Side-chain replacements in a minibinder for a bacterial thioredoxin

The starting design is a helical minibinder of 86 residues, modelled against thiol reductase thioredoxin from a Deltaproteobacteria bacterium.

Target sequence: MGIFDWFKAADGVRPAAIRTLPQWQEQVKKAENPVILEVWSDNCPPCRRMVPVLDKVASRYAGRVTVVTVGTDADLALLRMLQVRSTPTVVIYDRGEELGRMVGFRPEGWFHQMIEAEFPSATA

Starting design: MSRERRERILRRMERLMRRVRRSPDYNIAHAADLRYLLNYYLLRYAGDEEDLRRMNGGEPDEDFYLSGPDPDIRREARRILRELRR

Modelled complex:
Amino acid sequence: MGIFDWFKAADGVRPAAIRTLPQWQEQVKKAENPVILEVWSDNCPPCRRMVPVLDKVASRYAGRVTVVTVGTDADLALLRMLQVRSTPTVVIYDRGEELGRMVGFRPEGWFHQMIEAEFPSATA
Amino acid sequence: MSRERRERILRRMERLMRRVRRSPDYNIAHAADLRYLLNYYLLRYAGDEEDLRRMNGGEPDEDFYLSGPDPDIRREARRILRELRR
Repeated sequence: MGIFDWFKAADGVRPAAIRTLPQWQEQVKKAENPVILEVWSDNCPPCRRMVPVLDKVASRYAGRVTVVTVGTDADLALLRMLQVRSTPTVVIYDRGEELGRMVGFRPEGWFHQMIEAEFPSATA
Repeated sequence: MSRERRERILRRMERLMRRVRRSPDYNIAHAADLRYLLNYYLLRYAGDEEDLRRMNGGEPDEDFYLSGPDPDIRREARRILRELRR
């Protein structure tokens, strides 16, 4: 890993952490773009594997798809509403509506292929 | 496999995936699992490393292909692949 890879990661758009139900309402429910929401916990190796994946996805699709994260230390009202039973859980929304969810690690290519197939660019 | 045949199979796959999307039980994450596996199998079979890297934004995650999604999803992907290659 070169020093330029380090700088690139630090300069990119990153997933937004949210903790409260009002934050979810504003950043997910009211979003006009698709949202990828990950629920994660400490002491979770597949969650750690997801960090660089979601960093790259958030940066690559900035302005088209929003990535947010929710730690299991978030407010109880938010965690209860999301109904997550294991981590990592990924929930996919479009214009505030949940289109599906899954549990477990997914590699970067999974997100690229899903986004390009389901949410094509308006200019593409 | 010829480039023309590979491209026909990929187009058939995407038409199938669009029909799955219209299902009342549609789950975008399951469809994404299937798409990811089918593209990997088809491009690996064809030896098309450039397209495989492009779709993944880099090298594919081999561990995910071998043990990633639910075994039922992997079996379903293989069944679909056999049908598409007919």

The binder's second helix supplies most of the interface. Its Ile28 sits in a largely hydrophobic patch between the target's strands and helix, Ala29, Ala32 and Tyr36 gather around target Trp110, and Asp33 pairs with target Arg106. Binder Arg21, Tyr26 and Arg35 converge on target Glu118. All replacements are in the binder, and residues numbered above 86 always belong to the target. Every structure and every effect on binding described here comes from computation, not experiment.

1. What does R35Q, in the second helix, do to the starting design? Result: The mutant is a better predicted binder and becomes the incumbent. Arg35 lies against Gln113 and Ala117 and forms a salt bridge with Glu118, whereas Gln35 keeps only the Gln113 contact. Among several shifts elsewhere, binder Asn27 gains a hydrogen bond to the Arg101 backbone, Asn56 gains one to Glu108, and Tyr65 settles against Arg106. These may outweigh the lost bridge.

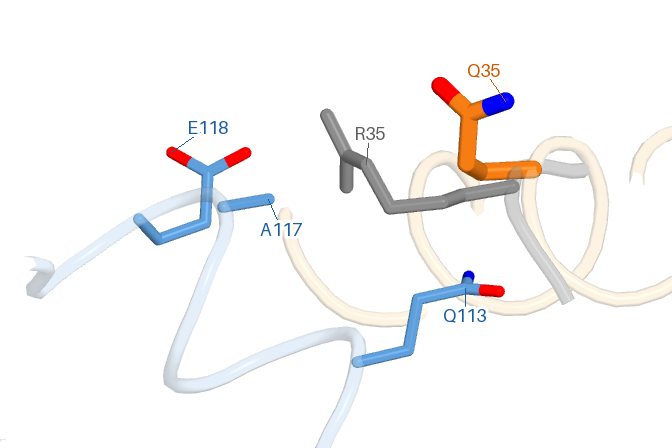
R35Q is shown with the old side chain in gray, the new one in orange, and target Gln113, Ala117 and Glu118 in blue. Here and below, any dashes link polar atoms that lie close in one sampled model; the text counts only contacts that most of the models share.

2. How does I28E, early in the second helix, fare? Result: It scores far below the incumbent. Ile28 nestles among Ile92, Leu99, Gly100, Met114, Glu118 and Phe119, and its backbone hydrogen-bonds to that of Leu99. The mutant cannot be placed reliably on the target, so its contacts are unknown. Burying a carboxylate among hydrophobic groups, next to acidic Glu118, is probably costly.

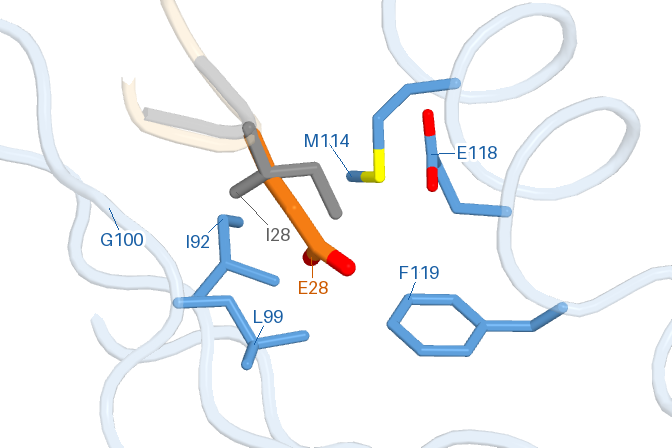
I28E, with the mutant overlaid on the incumbent's pose, is shown among target Ile92, Leu99, Met114 and Glu118.

3. What follows from pairing A29H with the loop replacement G57K? Result: This is a far poorer predicted binder. His29 keeps alanine's contacts with Arg101, Met102 and Trp110 and adds a hydrogen bond to the Arg101 backbone. However, the bonds from binder Asn27 to Arg101, Ile28 to Leu99 and Asn56 to Glu108 disappear. Lys57 loses glycine's faint contact with Pro107. The imidazole may push the helix off the target strand, though either replacement could contribute.

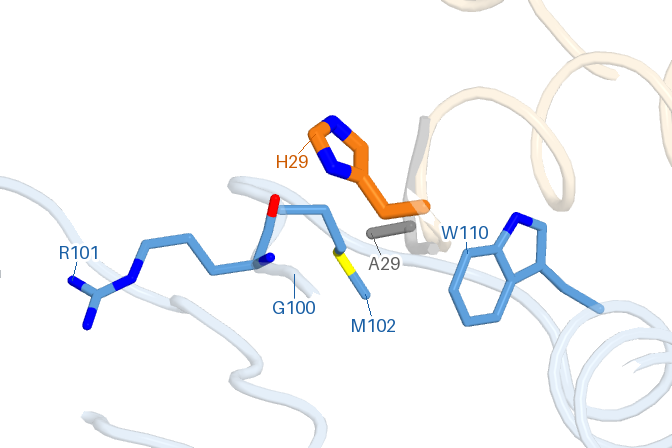
A29H is shown beside target Gly100, Arg101, Met102 and Trp110.

4. How do I28Y and the third-helix replacement M55H perform together? Result: The mutant scores below the incumbent. Tyr28 retains the backbone bond to Leu99 but no longer reaches Ile92, Gly100 or Met114, and neighbouring Tyr26 and Asn27 lose their hydrogen bonds to the target. Position 55 is marginal before and after. A flat ring seems to fit the patch less well than a branched chain, although its effect is not isolated.

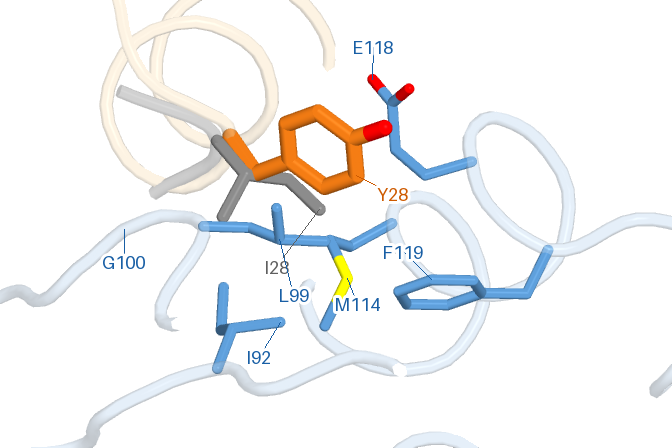
I28Y is shown with target Ile92, Leu99, Met114, Glu118 and Phe119.

5. What happens with D33S and, in the fourth helix, Y65K? Result: Predicted binding is far poorer. Ser33 still hydrogen-bonds to Trp110 but cannot replace aspartate's salt bridge with Arg106. Lys65 gives up tyrosine's packing against Arg106 and Trp110. The target arginine thus loses both a countercharge and an aromatic neighbour, a plausible cause that cannot be divided between the replacements.

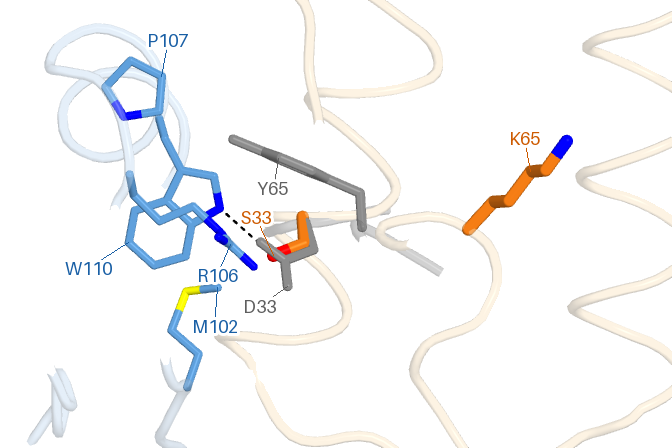
D33S and Y65K are shown around target Met102, Arg106, Pro107 and Trp110.

6. Where does A32V, in the second helix, leave the design? Result: It scores about level with the incumbent, which stays. Valine touches Trp110 and Met114 just as alanine does, while binder Tyr36 loses contact with Pro107. There appears to be room for a little more bulk, but no reward for it.

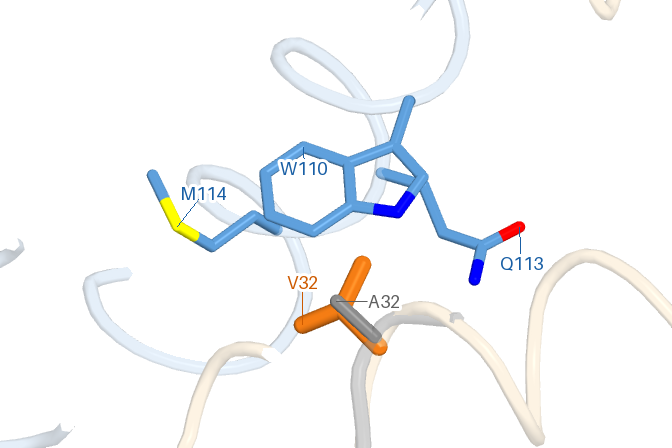
A32V is shown facing target Trp110, Gln113 and Met114.

7. What is the effect of A29D? Result: The mutant falls far below the incumbent. Asp29 touches Arg101 but loses Met102 and Trp110, and the hydrogen bonds made by binder Tyr26, Asn27 and Ile28 vanish. New contacts from binder Leu43 and Arg54 to the target's N-terminal segment suggest a shifted pose. As with histidine, a larger polar group seems to disturb a close fit that alanine allows.

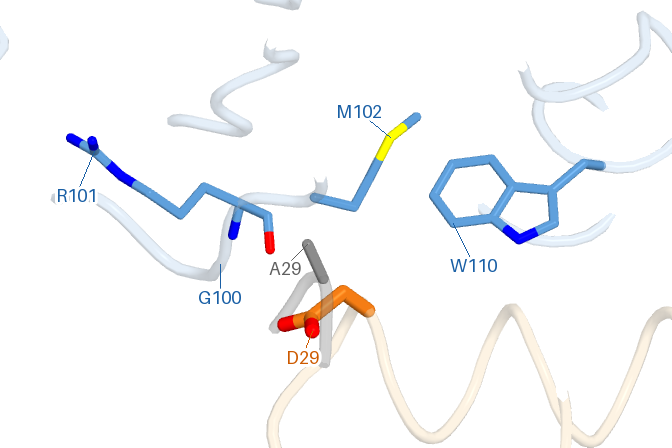
A29D is shown beside target Gly100, Arg101, Met102 and Trp110.

8. How does G57A, in the loop after the third helix, compare? Result: Predicted binding is essentially unchanged, and Gly57 stays. Glycine only grazes Pro107, and alanine finds no lasting partner, so this position appears to contribute little directly.

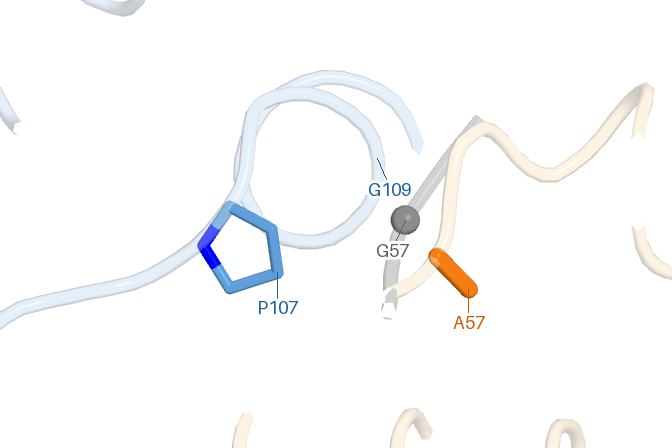
G57A is shown near target Pro107 and Gly109.

9. What comes of the loop replacements N56G and P69H? Result: The mutant scores above the incumbent, and both are carried forward. Asn56 hydrogen-bonds to Glu108 and, backbone to backbone, to Gly109, while Gly56 merely brushes Pro107 and Glu108. Position 69 has no stable contact with the target in either form. The contacts do not explain the gain; altered loop flexibility is one possibility.

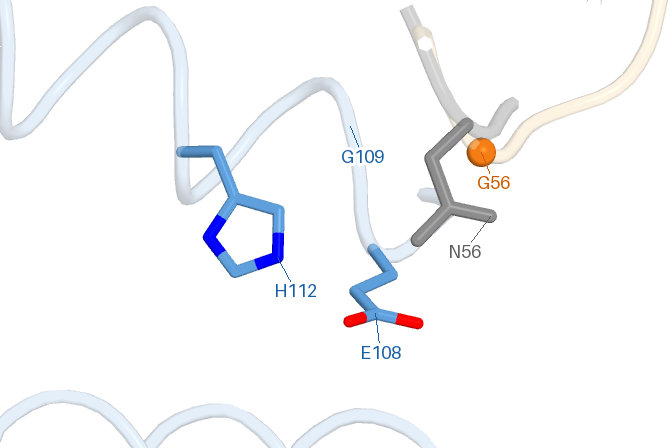
N56G is shown near target Glu108, Gly109 and His112.

10. How does the design respond to I28V with Y65Q? Result: The mutant is a poorer predicted binder. Val28 keeps Ile92, Leu99, Met114, Glu118 and the backbone bond, but falls short of Gly100 and Phe119. Gln65 loses tyrosine's contact with Arg106. Either loss could matter, and new packing of binder Tyr26 against Glu118 and Phe64 against Trp110 apparently does not compensate.

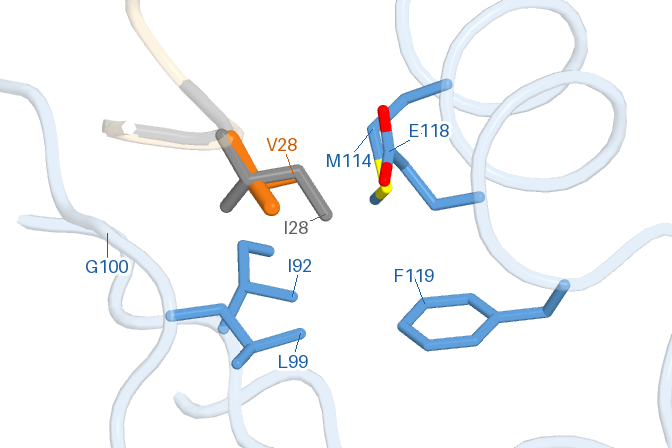
I28V is shown among target Ile92, Leu99, Gly100, Met114, Glu118 and Phe119.

11. What does Y65E do on its own? Result: It scores below the incumbent. Glutamate could in principle pair with Arg106, but it forms no persistent target contact. With this position isolated, the likely lesson is that the tyrosine ring lying against the arginine is worth more here than an opposite charge.

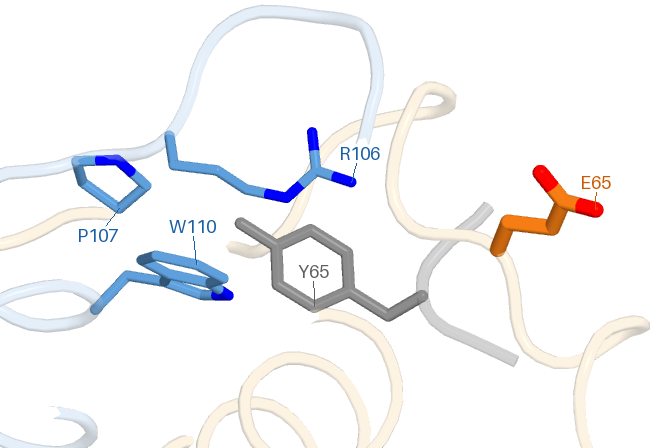
Y65E is shown with target Arg106, Pro107 and Trp110.

12. How does D25N, in the loop before the second helix, fare? Result: The mutant roughly matches the incumbent and is not kept. Neither aspartate nor asparagine engages the target, which may be why removing the charge matters little. Binder Asn39 gains some packing against Gln113.

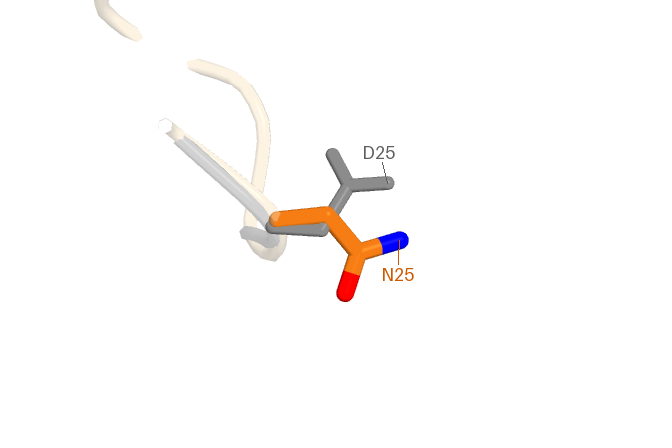
D25N is shown with no target residue close enough to be drawn.

13. What happens when Q35N and N39H alter successive turns of the second helix? Result: Predicted binding stays about the same, and the incumbent remains. Asn35, like glutamine, only skims Gln113 and Ala117. His39 loses asparagine's hydrogen bond to Gln113, while binder Tyr36 gains a backbone hydrogen bond to that residue. This polar edge seems tolerant of such exchanges.

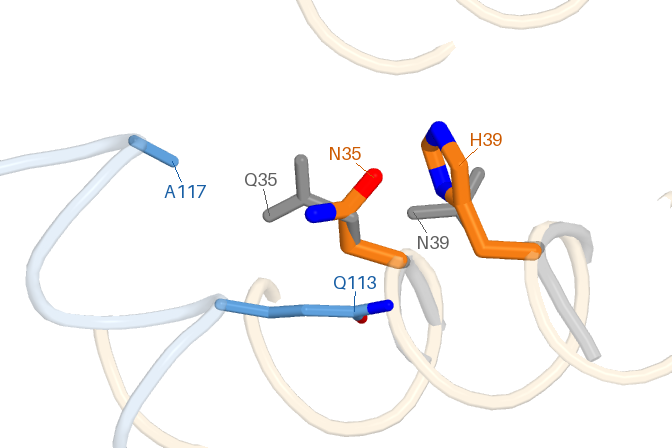
Q35N and N39H are shown opposite target Gln113 and Ala117.

14. What does combining I28E with N39A produce? Result: It gives a far poorer predicted binder. No dependable bound arrangement emerges, so new contacts cannot be read. Alanine lacks the amide with which Asn39 bonds to Gln113, but I28E alone has a similar outcome in mutant 2, making charge in the hydrophobic patch the likelier cause.

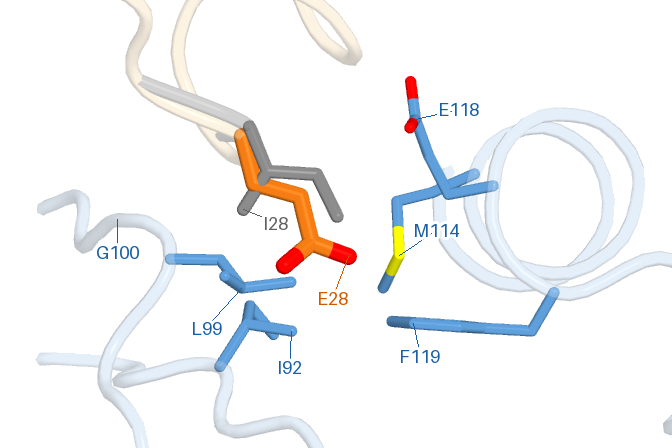
I28E, superimposed using the incumbent's pose, is shown with target Ile92, Leu99, Met114 and Glu118.

15. How does R21L, in the first helix, perform with Y65N? Result: The pair scores below the incumbent. Leu21 cannot form arginine's salt bridge and hardly reaches Glu118, and Asn65 loses the contact with Arg106. The decline agrees with the other losses of Tyr65, so the share owed to Arg21 is uncertain.

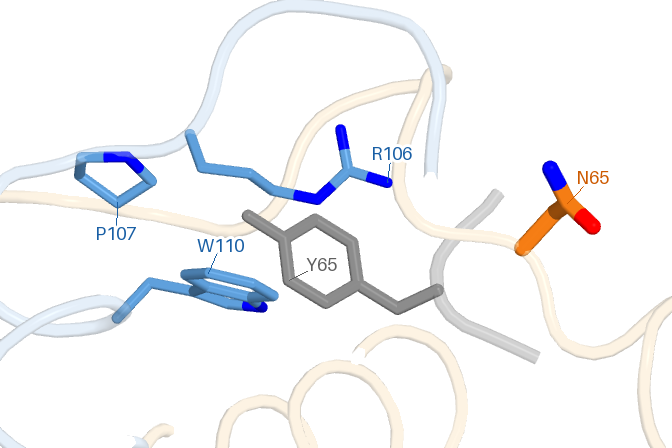
Y65N is shown with target Arg106, Pro107 and Trp110.

16. What is the outcome of I28V together with Q35R? Result: This mutant is a better predicted binder and takes over as incumbent. Val28 gives up Gly100 and Phe119 but holds the rest of the patch and the Leu99 backbone bond. Arg35 rests on Ala117 and restores the salt bridge to Glu118, against which binder Tyr26 now also packs. Since removing this arginine helps in mutant 1, its value may depend on its surroundings, including the size of residue 28. Neither replacement can take sole credit.

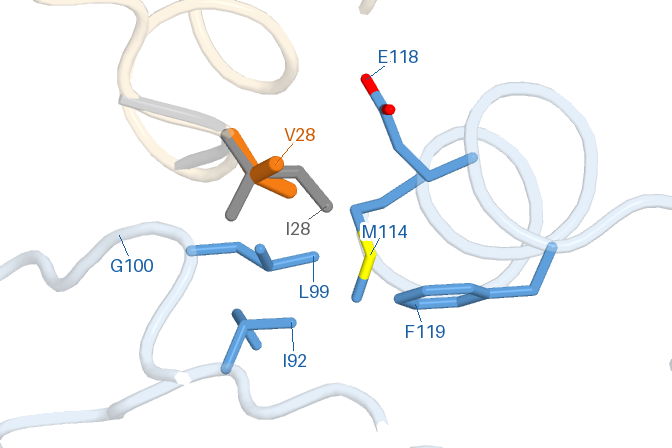
I28V is shown with target Ile92, Leu99, Met114, Glu118 and Phe119.

17. What do the adjacent replacements N27Y and V28Y do? Result: The mutant scores far below the incumbent. Tyr27 preserves the hydrogen bond to the Arg101 backbone and touches Gly100. Tyr28 still contacts the patch, but exchanges the Leu99 backbone bond for a hydrogen bond to the Gly100 backbone. Binder Ala29 loses Arg101 and Trp110, and Arg35 loses Ala117, suggesting that the rings together lever the helix out of place.

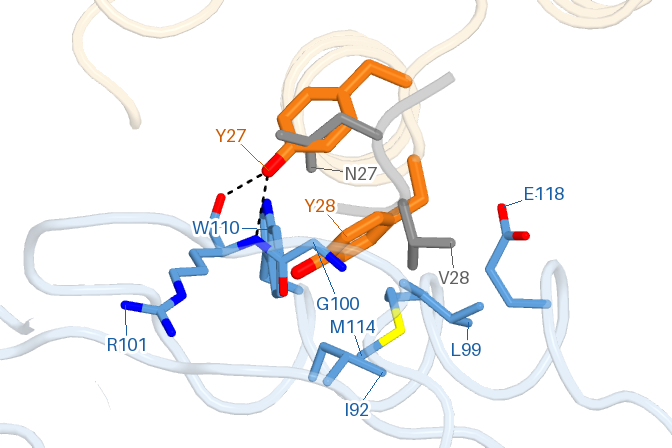
V28Y and N27Y are shown with target Leu99, Gly100, Arg101, Trp110 and Met114.

18. How does V28I with G56E compare? Result: It scores about even with the incumbent, and neither replacement is kept. Ile28 regains Gly100 and Phe119. Glu56 makes a backbone bond to Gly109 but lies against the like-charged Glu108. Meanwhile, binder Met55 loses its backbone bond to Gly109, and Tyr26 its packing against Glu118. Gains and losses may cancel.

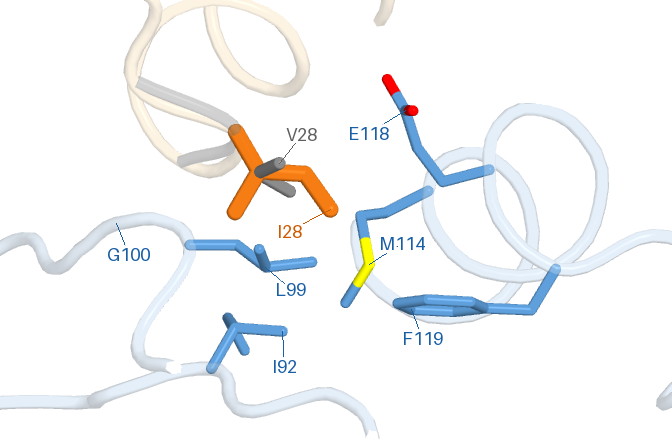
V28I is shown among target Ile92, Leu99, Gly100, Met114 and Phe119.

The best design overall is mutant 16, a far better predicted binder than the start, with a confidently modelled interface. It carries I28V, N56G and P69H, and position 35 has returned to arginine.

Final design: MSRERRERILRRMERLMRRVRRSPDYNVAHAADLRYLLNYYLLRYAGDEEDLRRMGGGEPDEDFYLSGHDPDIRREARRILRELRR

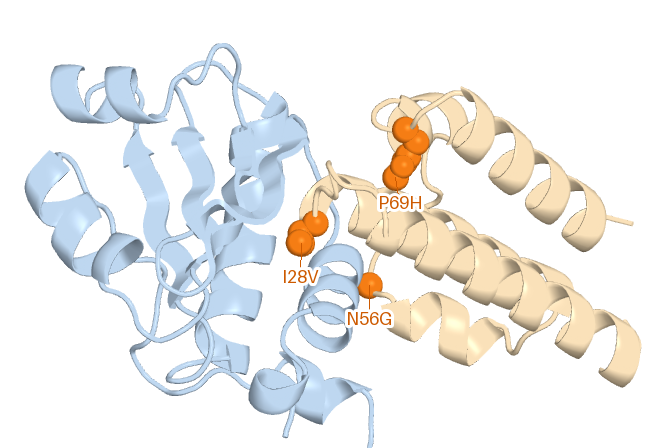
The final complex is shown with the target in pale blue, the binder in pale orange, and side chains that differ from the start as orange spheres.

Against this target, the predictions favor a branched aliphatic residue, valine or isoleucine, at binder position 28, seated against Ile92, Leu99 and Met114 with its backbone bonded to Leu99. They favor small side chains facing Trp110: alanine at 29, and alanine or valine at 32. Target Arg106 is best served by the charge of Asp33 together with the ring of Tyr65. Arg21, Tyr26 and Arg35 surround target Glu118 in the best model, although the merit of Arg35 appears to depend on context. Gly56 and His69 are favored as a pair, for unclear reasons, while positions 25, 39 and 57 accept some changes.

The predictions argue against glutamate or tyrosine at 28, larger polar residues at 29, and trading the ring at 65 for a flexible polar or charged side chain. Above all, they favor side chains that let the second helix lie close against the target's strand and Trp110.